# Shaping a minibinder against UreE

A tryptophan stands out from a helix of the target, the urease accessory protein UreE from Alphaproteobacteria, facing a 69-residue helical minibinder. All structures and binding outcomes here are computer predictions, with no laboratory measurement behind them.

Target sequence: MRRATEIVPAGSWPEGEAVASVTLAFDDRHRRRLRLIDDGGGEFLLDLADVARMNEGDGLRLEDGGIVQVRAAEEDVIDVRCRDLQATARVAWHIGNRHIPIQVLDDGGLRIRADHVIADMVSRLGAETEAKRAPFSPEPGAYAEGGGGGHHHDH

Starting binder: GESEMSEDEKYDRVIKKVKELAKKNGFNDKEARKFAKILFEWFFENDDLDIFEKVLKIVFRAFKAMKKQ

Predicted complex (target, then binder):
Amino acid sequence: MRRATEIVPAGSWPEGEAVASVTLAFDDRHRRRLRLIDDGGGEFLLDLADVARMNEGDGLRLEDGGIVQVRAAEEDVIDVRCRDLQATARVAWHIGNRHIPIQVLDDGGLRIRADHVIADMVSRLGAETEAKRAPFSPEPGAYAEGGGGGHHHDH
Amino acid sequence: GESEMSEDEKYDRVIKKVKELAKKNGFNDKEARKFAKILFEWFFENDDLDIFEKVLKIVFRAFKAMKKQ
């Protein structure tokens, strides 16, 4: 089975060099080691030295020199939009205090993965919600999982 | 260690961080004080300063995006 051991950042490698692509949801884009199937059905092993985040357009370099391009999968998300800055801050605090990953949209809206309990909560705070399928790329560090698998180094 | 700061120390850290991030994101002192007042009420009851700073960064990123609209 082919192994990918290095991430090459989006924009730093020619897309024409990709030998395959792999489409991954958010949960599979923050990993150290994972058995993957590329979009053409070929198996490979992601096997990084450390947990790393994979972004849309990144390349996974195989040991044979080929590159598998990363694509962010569309997933079930909820876009949350508030009337003003104060409401946005209130909603972001309530979501973030629950350690739920948040993506900031280009218009200042917030995106989270679909969760009817959280959708109900933000609606009660006065936010408008829109359920849709879209890529999910949350802000780094806005969720409970850090590199290395926990809080052990905090003590 | 010292697990709890006094209310005055937490307030000072909240205010300092809010002013720092507001300046980096193009907000003036009046706007920063307004945001600090709003955010202090919600963050003051949480001893996890790492979560506070992470959420604050998200909030200012969203504020900046909304300001451009």

Below, residues numbered above 80 belong to the target, and the rest to the binder. Each candidate is made from and compared with the parent sequence, the best design so far.

## Around the target's W93

What do W42E, F43L, I58K and F63Y do together? W42 rests against A89, R90 and W93, I58 against I102 and E139, and F63 against L85, while F43 has no lasting contact.

Result: The set is expected to hurt binding greatly. No reliable bound arrangement emerges, perhaps because charges replace two hydrophobic contact residues.

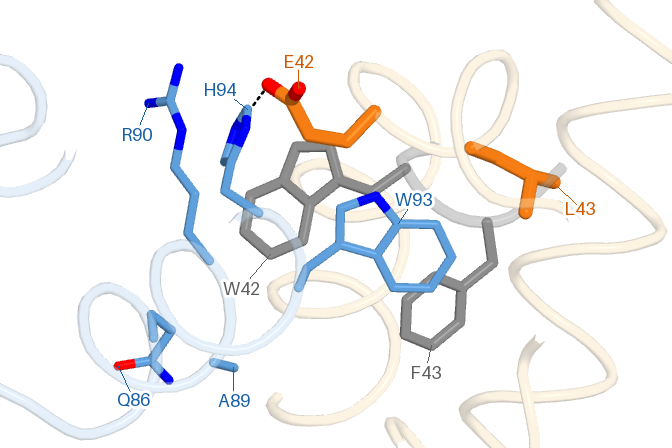
W42E and F43L near the target's A89, R90 and W93, with old side chains gray, new ones orange and target residues blue. Each close-up shows one of several predicted models, with close polar atoms joined by dashes; the text follows the consensus of the predictions, so the two can differ.

How do N46Q and I51L fare, where N46 touches W93 and I51 touches N97?

Result: They are expected to help, and this candidate becomes the parent sequence. Q46 stays on W93, L51 meets H99, and F52 now reaches W93. Fuller coverage of the tryptophan may explain the gain.

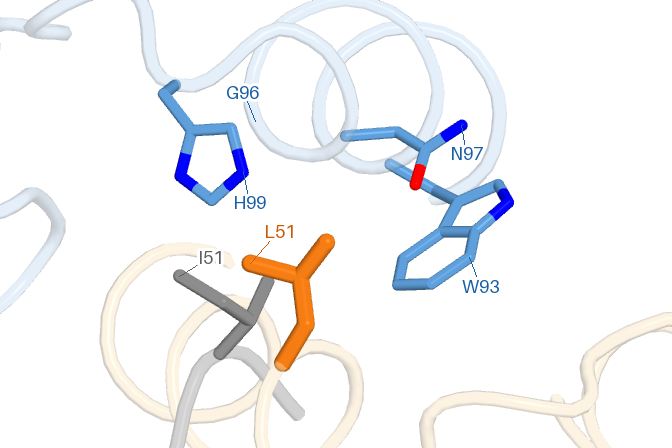
I51L beside the target's W93, G96, N97 and H99.

What follows from Q46M and I58Y? Q46 lies against W93, and I58 against I102, E139 and A142.

Result: Expect the pair to hurt considerably. M46 keeps W93, but Y58 trades I102 and A142 for V104, suggesting that the ring fits this spot poorly.

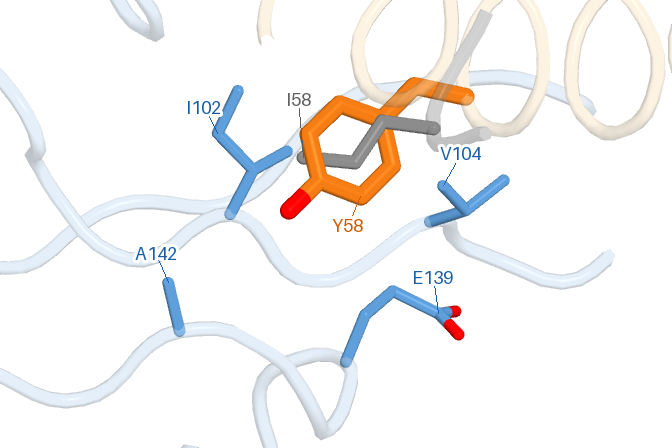
I58Y with the target's I102, V104, E139 and A142.

## Helix 3 and its neighbouring loops

What happens with L39V, A62L, F63D and Q69D? L39 grazes A89, and A62 grazes T88, V104, G108 and L110. F63 covers L85 and A89, while Q69 meets D107.

Result: This combination is expected to hurt badly. L62 makes fuller contact, but V39 and D69 hold nothing steadily, and D63 retains only L85. Acids beside hydrophobic L85 and acidic D107 are plausible liabilities.

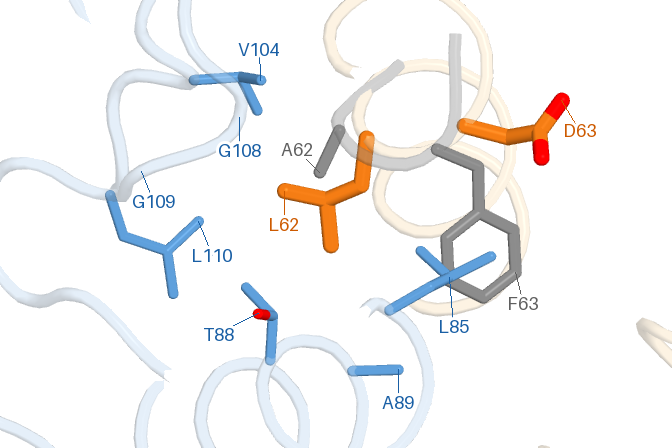
A62L and F63D near the target's L85, T88, A89 and V104.

What does A65I do, given that A65 only skims the stretch from L105 to G108?

Result: It is expected to hurt. I65 presses against D107 and G108, and these closer contacts do not explain the loss.

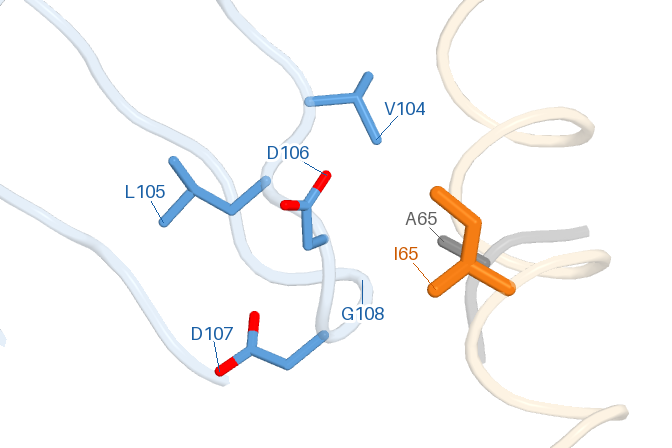
A65I alongside the target's V104 to G108.

Does D48N matter, when D48 sits in a binder loop without lasting target contact?

Result: The mutation is expected to hurt severely. N48 also stays clear of the target, so contacts offer no explanation. The aspartate may support the binder's own loop shape.

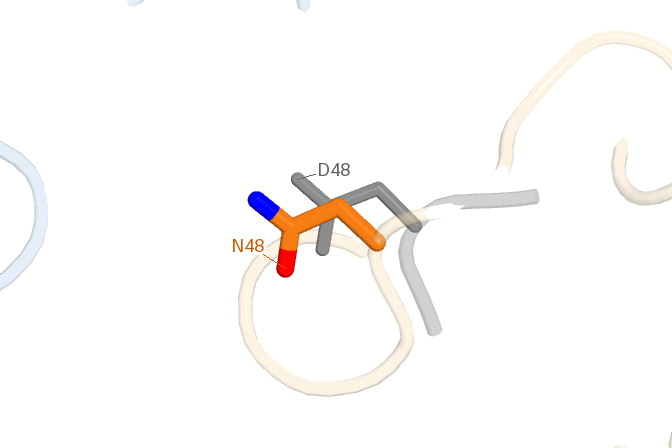
D48N, with no target residue near enough to draw.

What about K54H, where K54 brushes G141 and A142?

Result: Predicted binding is essentially unchanged, and the parent sequence stays. H54 settles against G141 and Q46 gains a hydrogen bond to N97, without evident benefit.

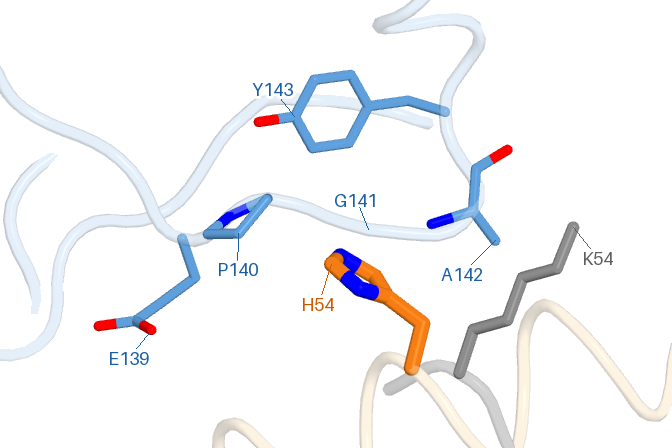
K54H beside the target's E139 to Y143.

## The face from L85 to E139

How does K54H fare alongside V55A, A62M and A65L? V55 contacts W93 and G96, while K54, A62 and A65 touch the target only lightly.

Result: Together they are expected to hurt. M62 reaches T88, A89, V104 and L110, but the binder shifts. E45 gains a salt bridge to R90, while I38 leaves Q86, V59 leaves A89 and F63 leaves L85. The longer side chains may push helix 3 out of position.

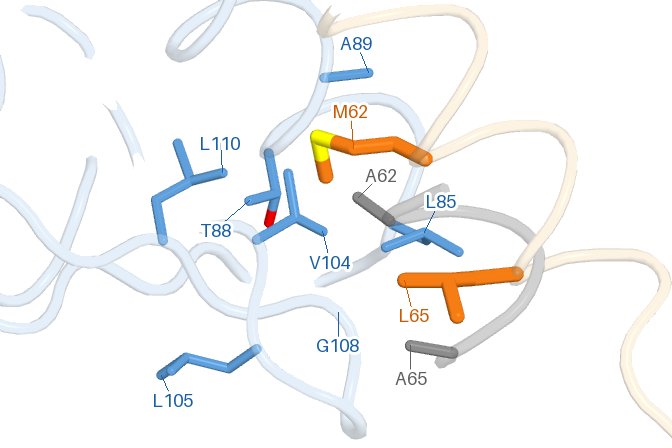
A62M and A65L near the target's L85, T88, V104 and G108.

What do I58A and R61E do? I58 contacts I102, E139 and A142, and R61 lies on V104 while forming a salt bridge with E139.

Result: They are expected to hurt greatly, and the binder finds no dependable placement. Alanine probably leaves a hydrophobic gap, and glutamate would repel E139.

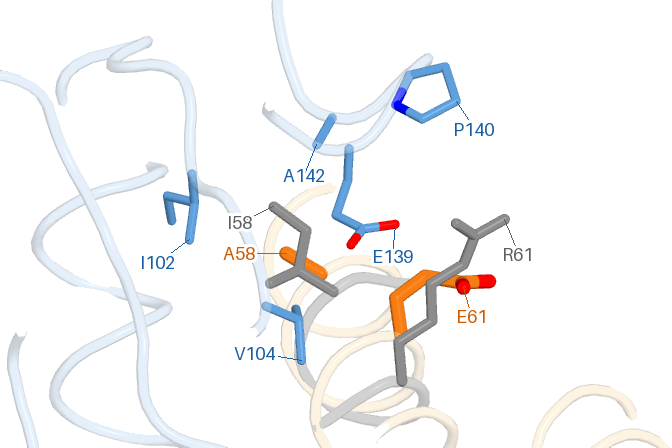
I58A and R61E, overlaid on the earlier pose, near the target's I102, V104 and E139.

How do F52D and V55A fare, when both original residues touch W93 and V55 also meets G96?

Result: Expect them to hurt substantially. A55 keeps its partners and D52 hydrogen-bonds to H99, but Q46 loses W93 and L51 loses H99. Although L56 and V59 move onto W93, the new polar bond may be a poor exchange for the lost hydrophobic bulk.

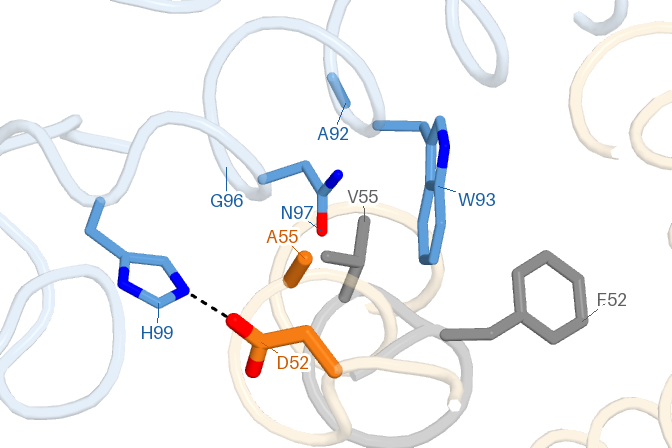
F52D and V55A around the target's W93, G96 and H99.

What comes of W42L, K54H, R61K and A62V? W42 contacts A89 and R90, and R61 contacts V104 and pairs with E139. K54 grazes G141 and A142, and A62 grazes T88, V104, G108 and L110.

Result: The set is expected to help greatly, and all four mutations enter the parent sequence. L42 adds W93, H54 meets Y143, K61 preserves the salt bridge, and V62 nestles among L85, T88, V104 and G108. E41 gains a hydrogen bond to Q86, though F52 leaves W93. Compact hydrophobic side chains may let both helices seat better, but no single mutation can take the credit.

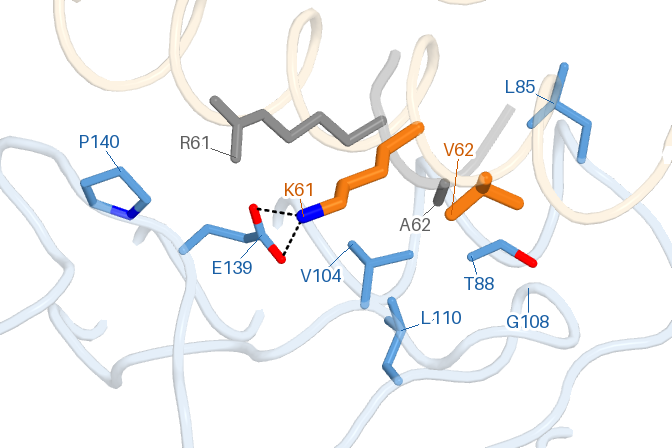
A62V and R61K with the target's L85, T88, V104, G108 and E139.

## The pocket by T88 and V104

What is the effect of L42D, F43L, Q46T and V62W? L42, F43 and Q46 all touch W93, L42 also covers A89 and R90, and V62 occupies the pocket.

Result: These mutations are expected to hurt badly. D42 forms a salt bridge with R90 but gives up A89 and W93. W62 hydrogen-bonds to the G108 backbone, yet F63 and M66 lose L85 and E41 loses its bond to Q86. The tryptophan may be too bulky here.

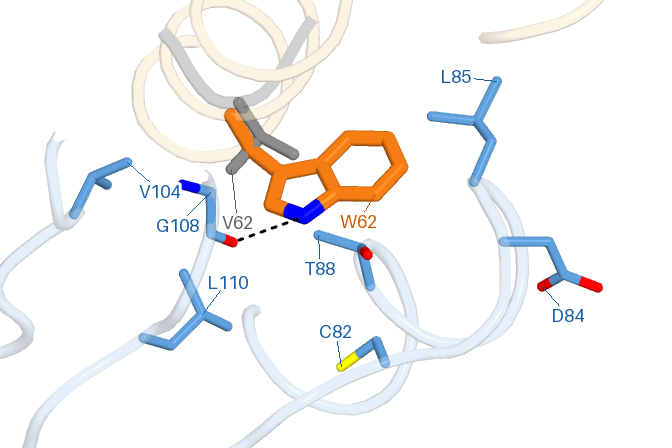
V62W among the target's D84, L85, T88 and G108.

What about E41R, L51I, H54R and V62A? E41 hydrogen-bonds to Q86, L51 contacts W93, G96, N97 and Y143, H54 rests on Y143, and V62 fills the pocket.

Result: Again the changes are expected to hurt greatly. R54 hydrogen-bonds to the backbone of G96 and I100, but R41 and I51 make only glancing contact, and A62 retains just G108. Looser packing is the likely cost.

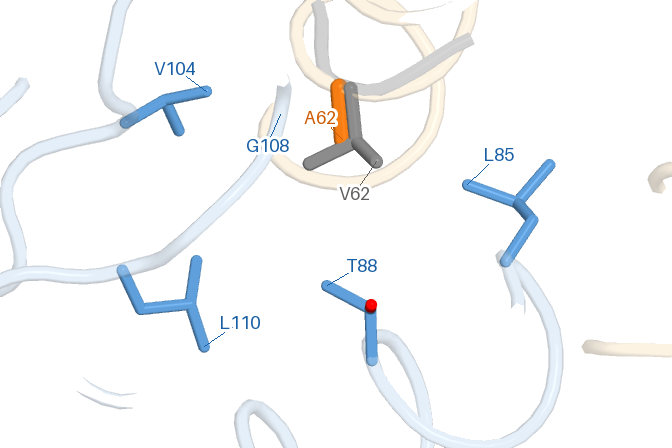
V62A near the target's L85, T88, V104 and G108.

How do L42W, I58R, V62M and F63A fare? L42 spans A89, R90 and W93, I58 meets A92, I102 and V104, and both V62 and F63 touch L85.

Result: This set is expected to hurt severely, yielding no trustworthy complex. Arginine in the hydrophobic patch at position 58 is one suspect among several.

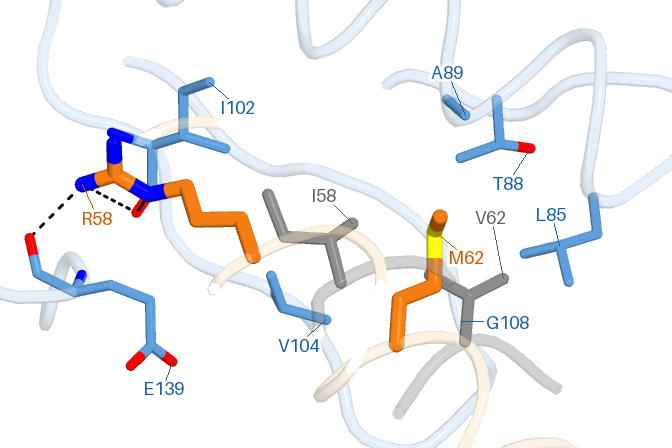
I58R and V62M near the target's T88, I102, V104 and E139.

## Along the rim and the target helix

What does A65I do in the present parent sequence, where A65 still skims L105 to G108?

Result: It is expected to make little difference and is not kept. I65 contacts D106, D107 and G108. Since it hurts in the earlier parent, its effect seems to depend on the surrounding residues.

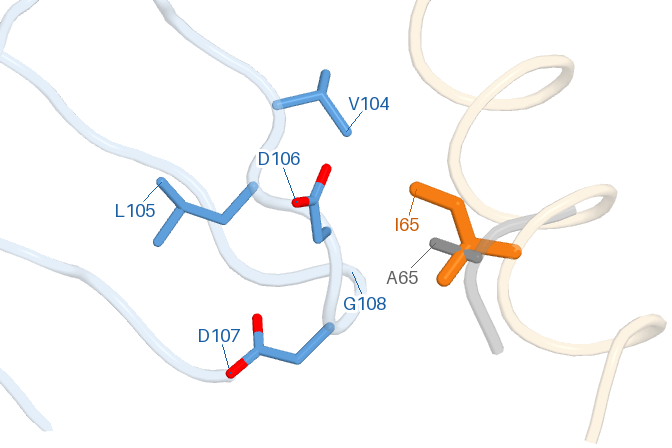
A65I next to the target's D106, D107 and G108.

What do L39I and V59L do? L39 has no persistent contact, and V59 sits against L85 and A89.

Result: The pair is expected to hurt. I39 stays unengaged and L59 keeps the same partners, but M66 loses L85. The larger leucine may nudge helix 3 away.

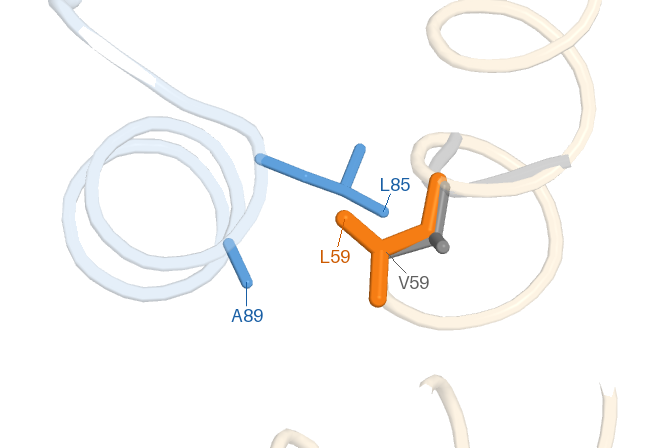
V59L against the target's L85 and A89.

How does F52L fare, with F52 now lacking any stable contact?

Result: This mutation is expected to help and joins the parent sequence. L52 reaches W93, Q46 hydrogen-bonds to W93 and N97, and E45 forms a salt bridge with R90. The smaller side chain probably lets this region settle closer.

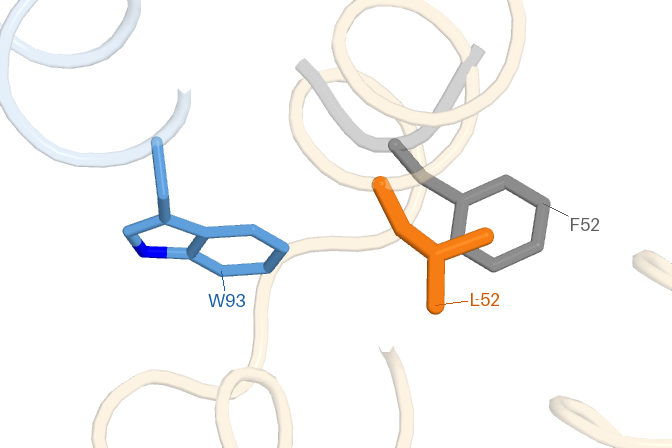
F52L beside the target's W93.

What does F63Y change, where F63 lies against L85?

Result: It is expected neither to help nor to hurt appreciably, so F63 stays. Y63 maintains the L85 contact, suggesting that an aromatic ring suffices and the hydroxyl adds little.

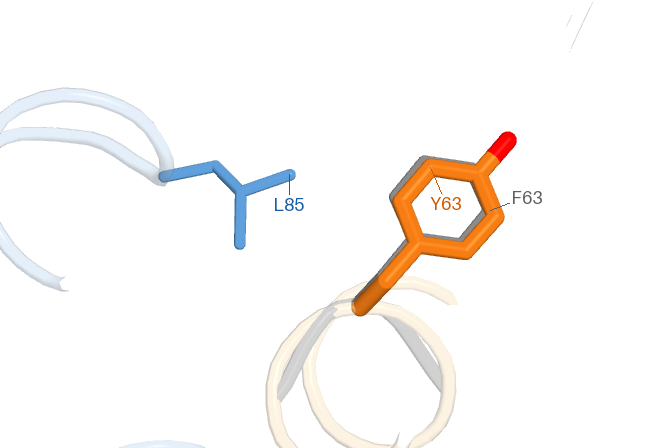
F63Y next to the target's L85.

## What UreE asks of a binder

The best design carries W42L, N46Q, I51L, F52L, K54H, R61K and A62V. Its interface is modelled with confidence, and it is predicted to bind far better than the starting design.

Final binder: GESEMSEDEKYDRVIKKVKELAKKNGFNDKEARKFAKILFELFFEQDDLDLLEHVLKIVFKVFKAMKKQ

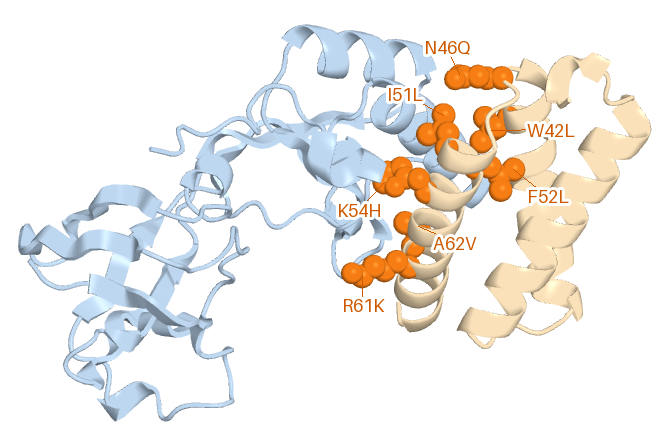
The whole final complex, with the target pale blue, the binder pale orange and side chains differing from the start as orange spheres.

The predictions favor surrounding the target's W93 with the binder's hydrophobic L42, F43, L51, L52 and V55, with Q46 supplying hydrogen bonds. Along helix 3 they favor compact, branched side chains: I58 against A92, I102 and V104, V59 against L85 and A89, and V62 in the pocket by T88. An aromatic residue at 63 helps cover L85, alongside F35 and I38.

At the edges, the favored design pairs a positive charge at 61 with E139, E45 with R90, and E41 with Q86, while H54 rests on Y143. D48 is worth keeping despite its lack of target contact.

The predictions discourage charges at 42, 52, 58 and 63, an acid at 61, and residues larger than valine at 59 or 62, although these lessons come from combined mutations. Extra bulk at 65 brings no predicted gain, and a new hydrogen bond or salt bridge seems not to repay lost hydrophobic packing.